HslV of Xylella fastidiosa is the peptidase subunit of an ATP-dependent bacterial protease. The site considered here combined a largely nonpolar helix face with neighbouring strands and loops, bordered by charged side chains.

Target sequence: MESSQMSNVFHATTIVCVRRGDKVAIAGDGQVTLGHTVMKSNARKVRRLGRDGQVLAGFAGAAADAFTLFELFEAKLEKHGQLSRAAVELAKDWRTERRLGKLEALLVVADKETSLVISGTGDVIEPEDGIVAIGSGGSYALSAARALMAHTALDARTIATEAIGIAGNICIYTNRNVVVDEL

Starting minibinder, 69 residues: NDEEFRRRYVRFRLRRFGFDGRFREIELRVTFHPRIGDPRFRRSFIRRLRRFLRDLLALDDFDLELLGP

This is the structural model for those sequences.
């Protein structure tokens, strides 16, 4: 890194979140890149948030921006106690904090009741069918998860896992080293 | 990429030992956190960022140095 060019960015690639019945699962692949180079094949891009680990979270995009977004969201979660309220309060910060810029990352967060996507520009999106996906392979994972939901009785964990696997066969930025967690 | 871009990002140098016994460096861009100007918050933020990156990348022997915008 001897040049005066823009800093390199660790980029995380694909997350899917599936809600079916009483269960919600979040799955992610293991790939992290720096430019065009795979830097890690077994990264864990899914974690738990909240004092009691009651919120599943995954990220895609610039890793350092995702860290900032996690920090901001987790502070709201601690203050407000509820996932939906925390997301709404975080989104307000983009309207009232002129110095809060664009974060080049997306989060998926889910508890036992609610799944949300939180963007680095303050958008909050709730999926209409209990399925959301983000990242380079997100559309492939979303499509696979929707088909499995519509045509099988598979549980949320299995759907999320298979969806990431299918995305890994298509997206050059997504691998098949799936990490999954569920509530 | 102008003055506005520089005001939204804080740069870090990530340094680690390589096979040849030398530090290897990359520049890491971190989006400005509203509280990064508070020294106590900044020290804690850097520690948490280092832990986050260590867990994500399995990098055990690296250092983060604030470079500025």
């Amino acid at each position: 890194m001897e040049s005066s060019q823009m800093s390199n960015v660790f980029h995380a690639t694909t997350i899917v979140c599936v809600r079916r019945g009483d269960k919600v699962a979040i799955a992610g692949d293991g790939q992290v890149t720096l430019g065009h180079t795979v830097m890690k094949s077994n990264a864990r891009k899914v974690r738990r948030l909240g004092r009691d680990g009651q919120v599943l979270a995954g990220f895609a995009g610039a890793a350092a921006d995702a860290f900032t977004l996690f920090e901001l969201f987790e502070a709201k979660l601690e203050k407000h106690g509820q996932l939906s309220r925390a997301a709404v309060e975080l989104a307000k910060d983009w309207r009232t904090e002129r110095r809060l810029g664009k974060l080049e990352a997306l989060l998926v967060v889910a508890d036992k009741e609610t799944s949300l996507v939180i963007s680095g520009t303050g958008d909050v999106i709730e999926p209409e069918d209990g399925i959301v996906a983000i990242g380079s392979g997100g559309s492939y994972a979303l499509s696979a998860a929707r088909a499995l939901m519509a045509h099988t009785a598979l549980d949320a964990r299995t759907i999320a896992t298979e969806a990431i696997g299918i995305a890994g066969n298509i997206c050059i930025y997504t691998n098949r080293n799936v990490v999954v967690d569920e509530l | 990429n102008d003055e506005e871009f520089r005001r939204r990002y804080v740069r870090f140098r990530l340094r680690r030992f390589g096979f040849d016994g030398r530090f290897r460096e990359i520049e890491l861009r971190v989006t400005f956190h509203p509280r990064i100007g508070d020294p106590r918050f900044r020290r804690s933020f850097i520690r948490r960022l280092r832990r986050f990156l260590r867990d994500l990348l399995a990098l055990d022997d690296f250092d983060l140095e604030l470079l500025g915008p």

In the starting design, the binder's second helix lay against target Ala63, Phe67, Phe70 and Glu71 and reached target Val32, Arg47 and Phe59 on the strands. The binder's second strand ran past target Phe10, Leu34, Ala64 and Asp65. Each round compared a variant with the incumbent, the best design up to that point. All structures and binding effects came from computation, not experiment.

## Round 1: Phe52 to Ser

With binder Phe52 changed to Ser, the design was predicted to bind far more weakly. From the second helix, the phenyl ring had nestled among target Arg47, Phe59, Ala63, Phe67 and Phe70. The variant could not be placed reliably on the target, probably because a small polar side chain left this mostly nonpolar pocket unfilled.

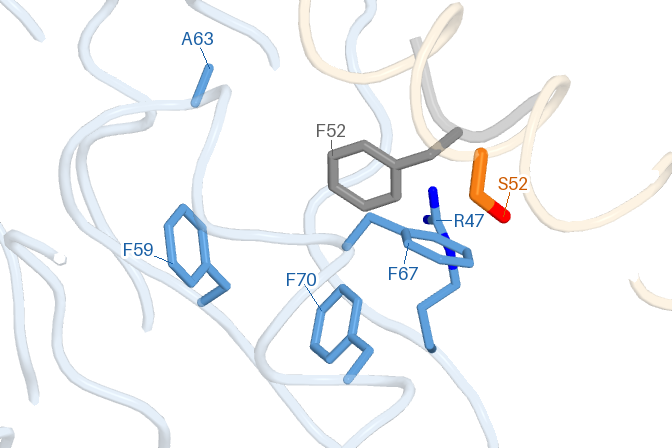
Binder Phe52 to Ser, with the old side chain in gray, the new one in orange, and target Arg47, Phe59, Ala63, Phe67 and Phe70 in blue. Only one of the repeated predictions is pictured each time, with dashes for its possible hydrogen bonds; a bond that most other predictions lack is treated as absent in the text.

## Round 2: Phe52 to Arg

Changing the same binder residue, Phe52, to Arg also gave far worse predicted binding, again without a dependable binding arrangement. Length alone was evidently no replacement for the ring. A flexible, positively charged side chain probably suited neither the target's phenylalanines nor its nearby Arg47.

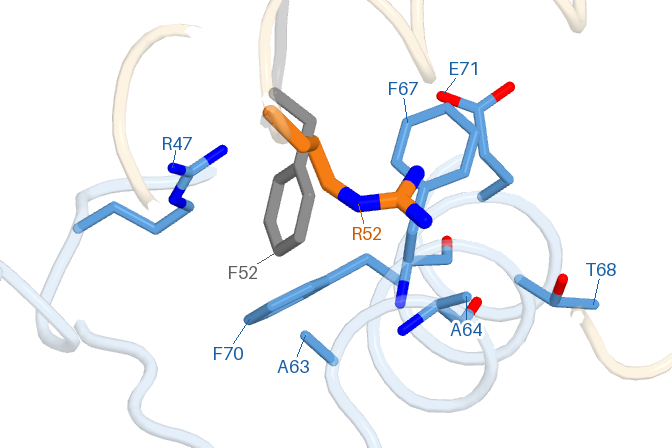
Binder Phe52 to Arg, with the variant superimposed on the earlier pose near target Arg47, Ala63, Phe67, Phe70 and Glu71.

## Round 3: Phe19 to Asp

The variant carrying Phe19 to Asp, in a binder loop, was predicted to bind far more tightly and became the incumbent. Neither residue touched the target consistently. Elsewhere, binder Phe23 settled against target Phe10, Leu34 and Met39, while binder Thr31 and Phe32 lost their packing against target Leu103 and Arg99, respectively. Aspartate may have favored a different loop shape, but no contact at position 19 explained the gain.

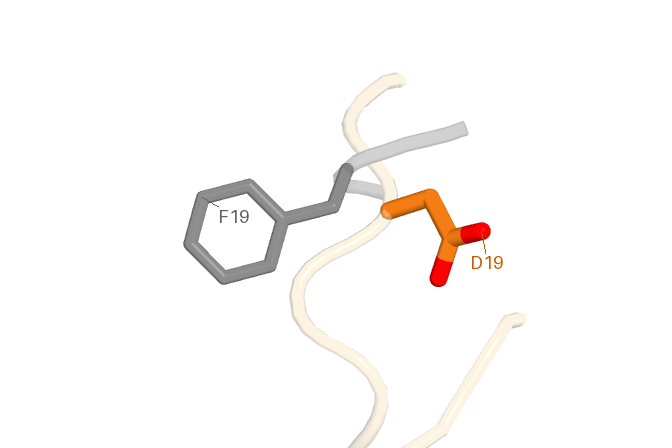
Binder Phe19 to Asp, with the old binder superimposed on the new pose and no target residue near enough to show.

## Round 4: Arg8 to Val and Phe52 to Tyr

Together, binder Arg8 to Val and Phe52 to Tyr made predicted binding far worse. Arg8, in the first helix, had grazed target Arg98, Arg99 and Gly101, whereas valine made no lasting contact. Tyrosine stayed against target Phe59, Phe67 and Phe70 and hydrogen-bonded to the backbone of target Ala63. However, the binder shifted, and its Phe23, Val30 and Thr31 parted from target Phe10, Phe67 and Thr68, respectively. Accommodating the hydroxyl may have displaced it, though neither substitution was tested alone.

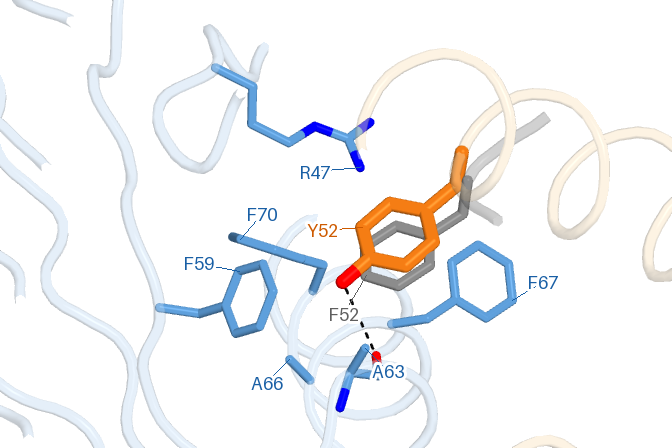
Binder Phe52 to Tyr among target Arg47, Phe59, Ala63, Ala66, Phe67 and Phe70.

## Round 5: Asp55 to Asn

Asp55 to Asn, in the binder's second helix, yielded a design predicted to bind far more weakly. Aspartate had only brushed target Arg47, and asparagine had no regular partner. Binder Phe52 also lost touch with that arginine, and the binder's loop contacts with target Arg99 were rearranged. Since the substitution removed a negative charge with little change in shape, weaker attraction to target Arg47 was a plausible cause.

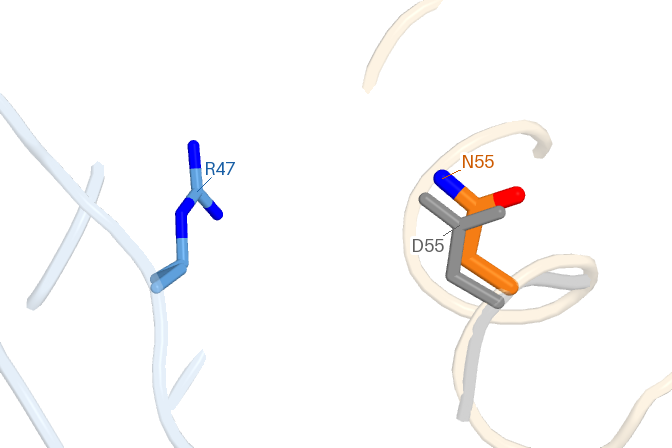
Binder Asp55 to Asn beside target Arg47.

## Round 6: Leu49 to His

Predicted binding was far worse after binder Leu49 was changed to His. Leucine, roughly a helical turn from binder Phe52, had rested against target Phe67, and the variant found no well-defined position. Burying the polar imidazole against that ring was probably unfavorable.

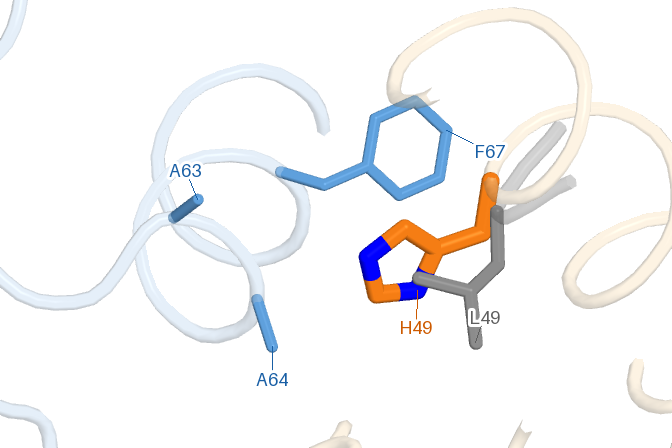
Binder Leu49 to His near target Ala63, Ala64 and Phe67.

## Round 7: Leu28 to Ile and Asp55 to Met

A binder combining Leu28 to Ile with Asp55 to Met was predicted to bind far more weakly. Leu28, on the second strand, had touched target Phe10, and Asp55 had lain just within reach of target Arg47. The new complex was too uncertain to interpret. Altered branching at position 28, lost charge at 55, or both could have been responsible.

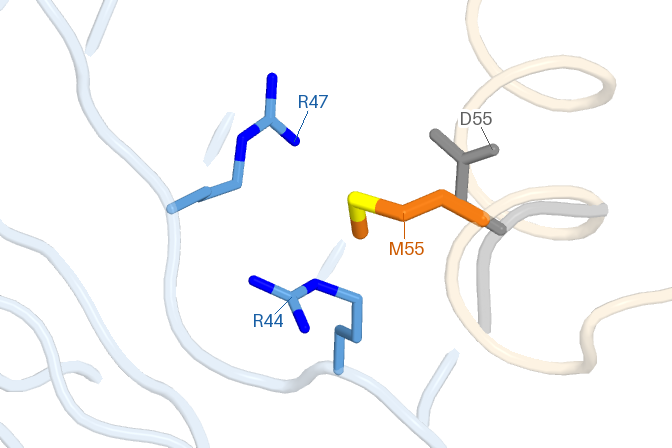
Binder Asp55 to Met near target Arg44 and Arg47.

## Round 8: Arg16 to Phe and Phe32 to Arg

With Arg16 to Phe and Phe32 to Arg, the binder was predicted to bind better, and both substitutions joined Asp19 in the incumbent. On the first strand, Arg16 had skimmed target Met39, whereas phenylalanine lay against both target Phe10 and Met39, suitable partners for a nonpolar ring. Binder loop position 32 kept its backbone hydrogen bond to target Arg99.

Binder Asp19 now formed a backbone hydrogen bond with target Met39 and a salt bridge with target Lys40, while binder Phe23 withdrew from the patch. The contacts suggested Phe16 as the likelier contributor, but the paired change left this unsettled.

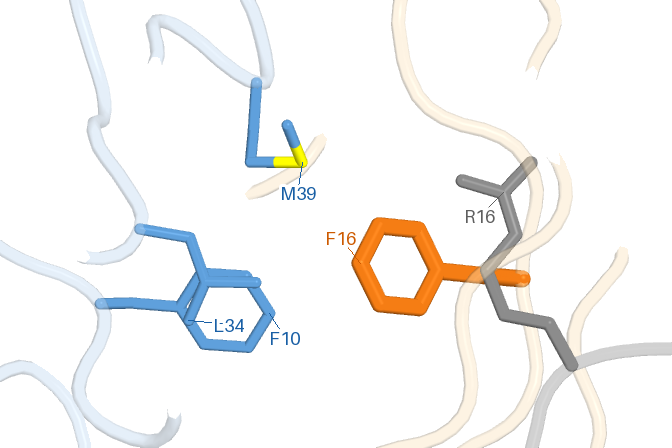
Binder Arg16 to Phe with target Phe10, Leu34 and Met39.

## Round 9: Asp55 to Trp

Binder Asp55 to Trp left predicted binding about the same and was not kept. Aspartate had made glancing contact with target Arg44 and Arg47. The indole spread across target Arg44, Lys45, Val46, Arg47, Phe59 and Phe70, while binder Phe52 lost contact with target Arg47. This broad packing may have repaid the loss of charge in a way that asparagine could not.

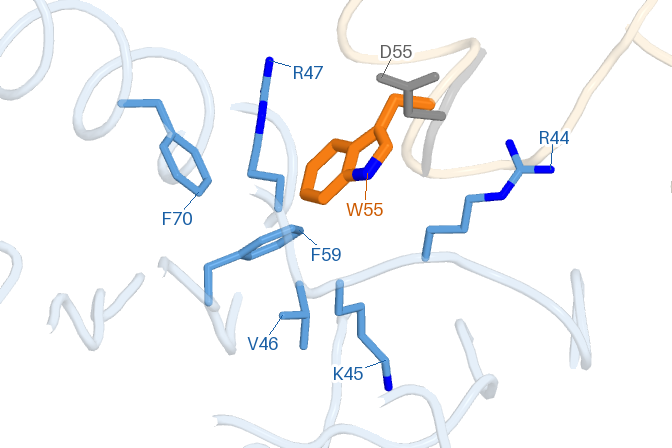
Binder Asp55 to Trp with target Arg44, Lys45, Val46, Arg47, Phe59 and Phe70.

## Round 10: Arg24 to Tyr

The Arg24 to Tyr variant, altered on the binder's second strand, was predicted to bind about as well as the incumbent, which stayed. Tyrosine retained arginine's contact with target Met39 and added target Leu34. Binder Arg8 gained a hydrogen bond to the backbone of target Arg98, but binder Leu57 lost its packing against target Lys40, so gains and losses may have cancelled.

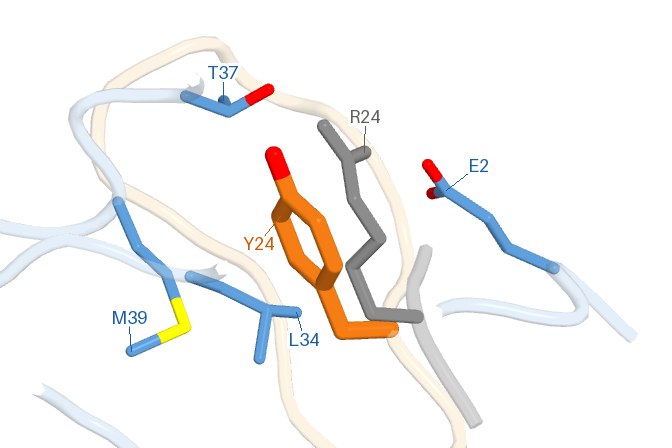
Binder Arg24 to Tyr near target Glu2, Leu34, Thr37 and Met39.

## Round 11: Phe5 to Asn

Changing Phe5 to Asn in the binder's first helix made little difference to predicted binding, and the incumbent stood. Neither side chain held a persistent contact with the target, which probably explained the tolerance. Elsewhere, binder Arg8 hydrogen-bonded to the backbone of target Arg98, and binder Phe52 moved off target Ala63.

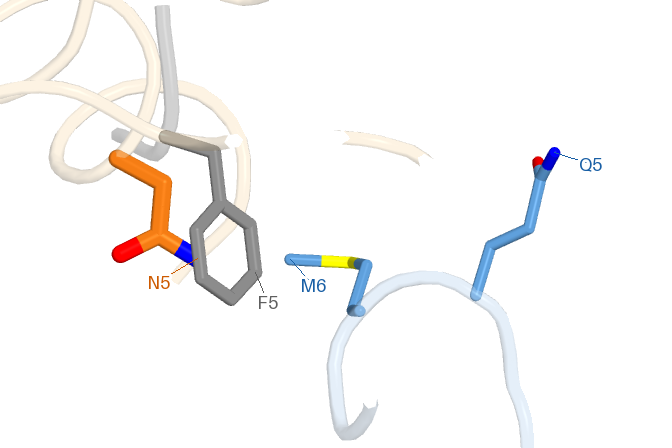
Binder Phe5 to Asn with target Gln5 and Met6.

## Round 12: Arg32 to Asn

Binder Arg32 to Asn was predicted to be roughly neutral for binding and was not adopted. Both residues hydrogen-bonded to target Arg99 through their backbone, an interaction that does not directly use the side chain. The arginine introduced in round 8 therefore seemed not to be specifically required.

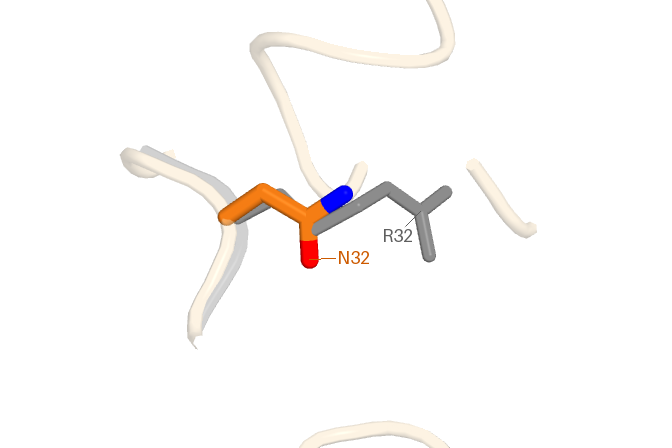
Binder Arg32 to Asn, with no target residue close enough to appear.

## Round 13: Thr31 to Leu

After Thr31 to Leu on its second strand, the binder was predicted to bind about as tightly as before, so threonine remained. Threonine had touched target Thr68, and leucine reached target Arg99 and Leu103 as well. The contacts did not reveal why this wider packing brought no advantage.

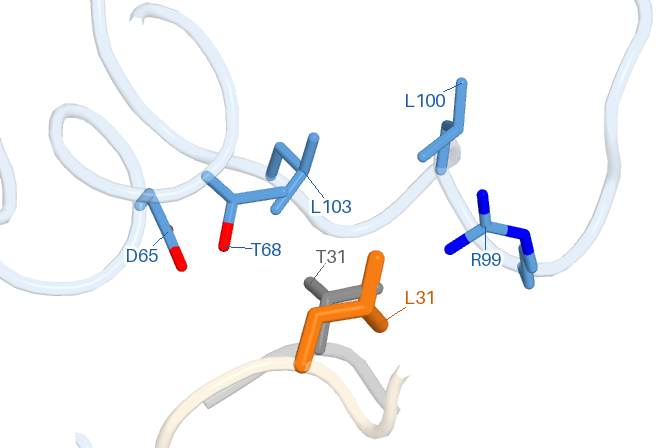
Binder Thr31 to Leu near target Asp65, Thr68, Arg99, Leu100 and Leu103.

## Round 14: Leu56 to Phe

Predicted binding was essentially unchanged by Leu56 to Phe in the binder's second helix, and the incumbent held. Leucine had leaned on target Phe59. The larger ring also reached target Ala12, Val32, Ala43, Lys45 and Ala63, and the residue formed a backbone hydrogen bond with target Arg44. This region apparently had room for an aromatic group without rewarding it.

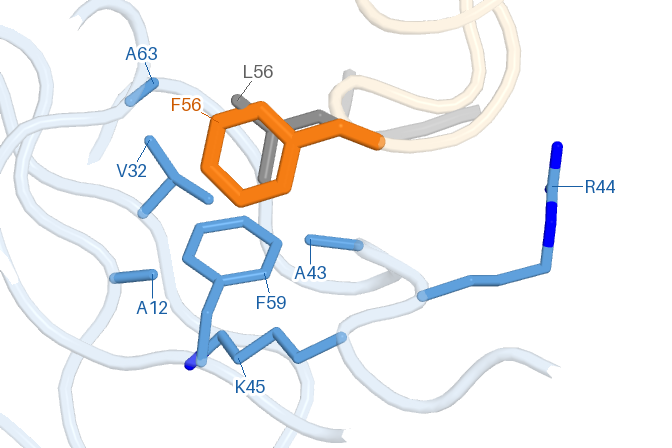
Binder Leu56 to Phe among target Ala12, Val32, Ala43, Arg44, Lys45, Phe59 and Ala63.

## Round 15: Gly18 to Gln and Phe52 to Ile

The binder bearing Gly18 to Gln and Phe52 to Ile was predicted to bind far worse. On the first strand, glutamine made fuller contact with target Met39 than glycine had. Isoleucine kept target Phe67 and Phe70 but no longer reached target Arg47, Phe59, Ala63 or Ala66. Binder Asp19 and Leu57 also lost their backbone hydrogen bonds to target Met39 and Lys40, respectively. An underfilled pocket would fit the earlier results at position 52, although replacing the flexible glycine may also have disturbed the adjoining loop.

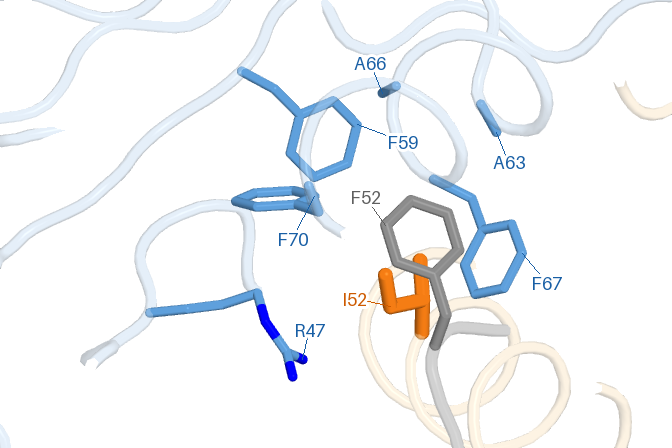
Binder Phe52 to Ile with target Arg47, Phe59, Ala63, Ala66, Phe67 and Phe70.

## Round 16: Leu57 to Ile

Leu57 to Ile, at the end of the binder's second helix, produced a design predicted to bind more tightly, which became the incumbent. Leucine had contacted target Phe10 and Lys40, whereas isoleucine faced target Phe59 and Ala63. Binder Ala58 took over the backbone hydrogen bond to target Lys40. Binder Leu56 gained target Arg47 and Phe70, as binder Phe52 gave up that arginine. Branching closer to the backbone seemed to have seated the helix end more snugly on the nonpolar surface.

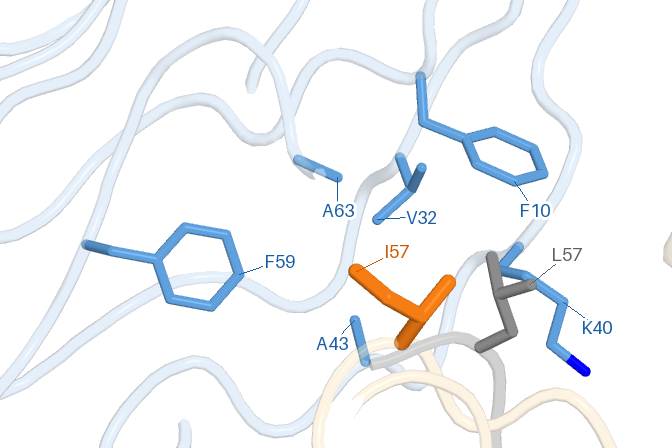
Binder Leu57 to Ile near target Phe10, Val32, Lys40, Ala43, Phe59 and Ala63.

## Round 17: Phe5 to Tyr

With Phe5 changed to Tyr, the binder was predicted to bind about equally well, and the substitution was not retained. Like phenylalanine and asparagine, tyrosine found no stable partner on the target, consistent with a position outside the interface.

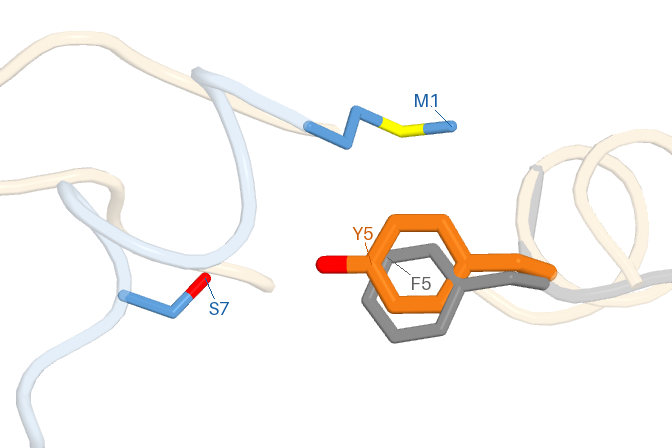
Binder Phe5 to Tyr with target Met1 and Ser7.

## The resulting design

The best design overall was the incumbent from round 16. It carried Arg16 to Phe, Phe19 to Asp, Phe32 to Arg and Leu57 to Ile, and was predicted to bind far better than the start, with a confidently modelled interface.

Final sequence: NDEEFRRRYVRFRLRFFGDDGRFREIELRVTRHPRIGDPRFRRSFIRRLRRFLRDLIALDDFDLELLGP

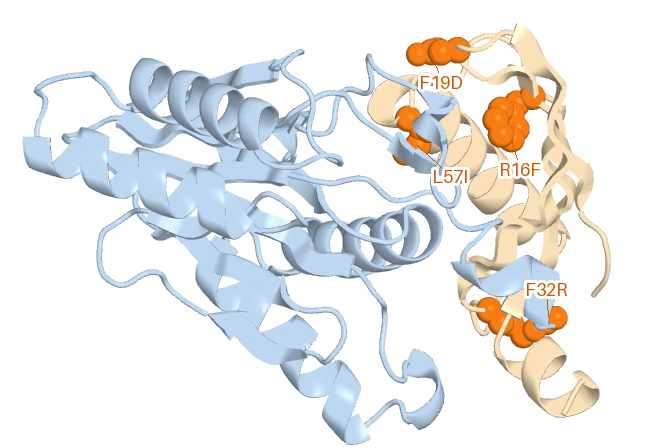
The whole final complex, with the target in pale blue, the binder in pale orange, and side chains that differ from the start as orange spheres.

## What the target favored

The predictions favored a nonpolar face on the binder's second helix. Binder Phe52 filled the pocket formed by target Phe59, Ala63, Ala66, Phe67 and Phe70, while binder Phe45 and Leu49 covered target Phe67 and binder Arg48 paired with target Glu71. Isoleucine was preferred to leucine at binder position 57, and either leucine or phenylalanine served at 56. Position 55 accepted a negatively charged aspartate or a broadly packing tryptophan.

At the patch around target Phe10, Leu34 and Met39, the favored design offered nonpolar Leu14, Phe16 and Ile26, with its Asp19 bonding to the backbone of target Met39 and pairing with target Lys40. Binder positions 5, 24, 31 and 32 tolerated the alternatives tried, and extra contacts alone did not ensure tighter predicted binding.

The predictions argued against small polar or positively charged residues at binder position 52, histidine at 49 and asparagine at 55. Tyrosine or isoleucine at 52 and methionine at 55 also warranted caution, although each was tested only alongside another substitution.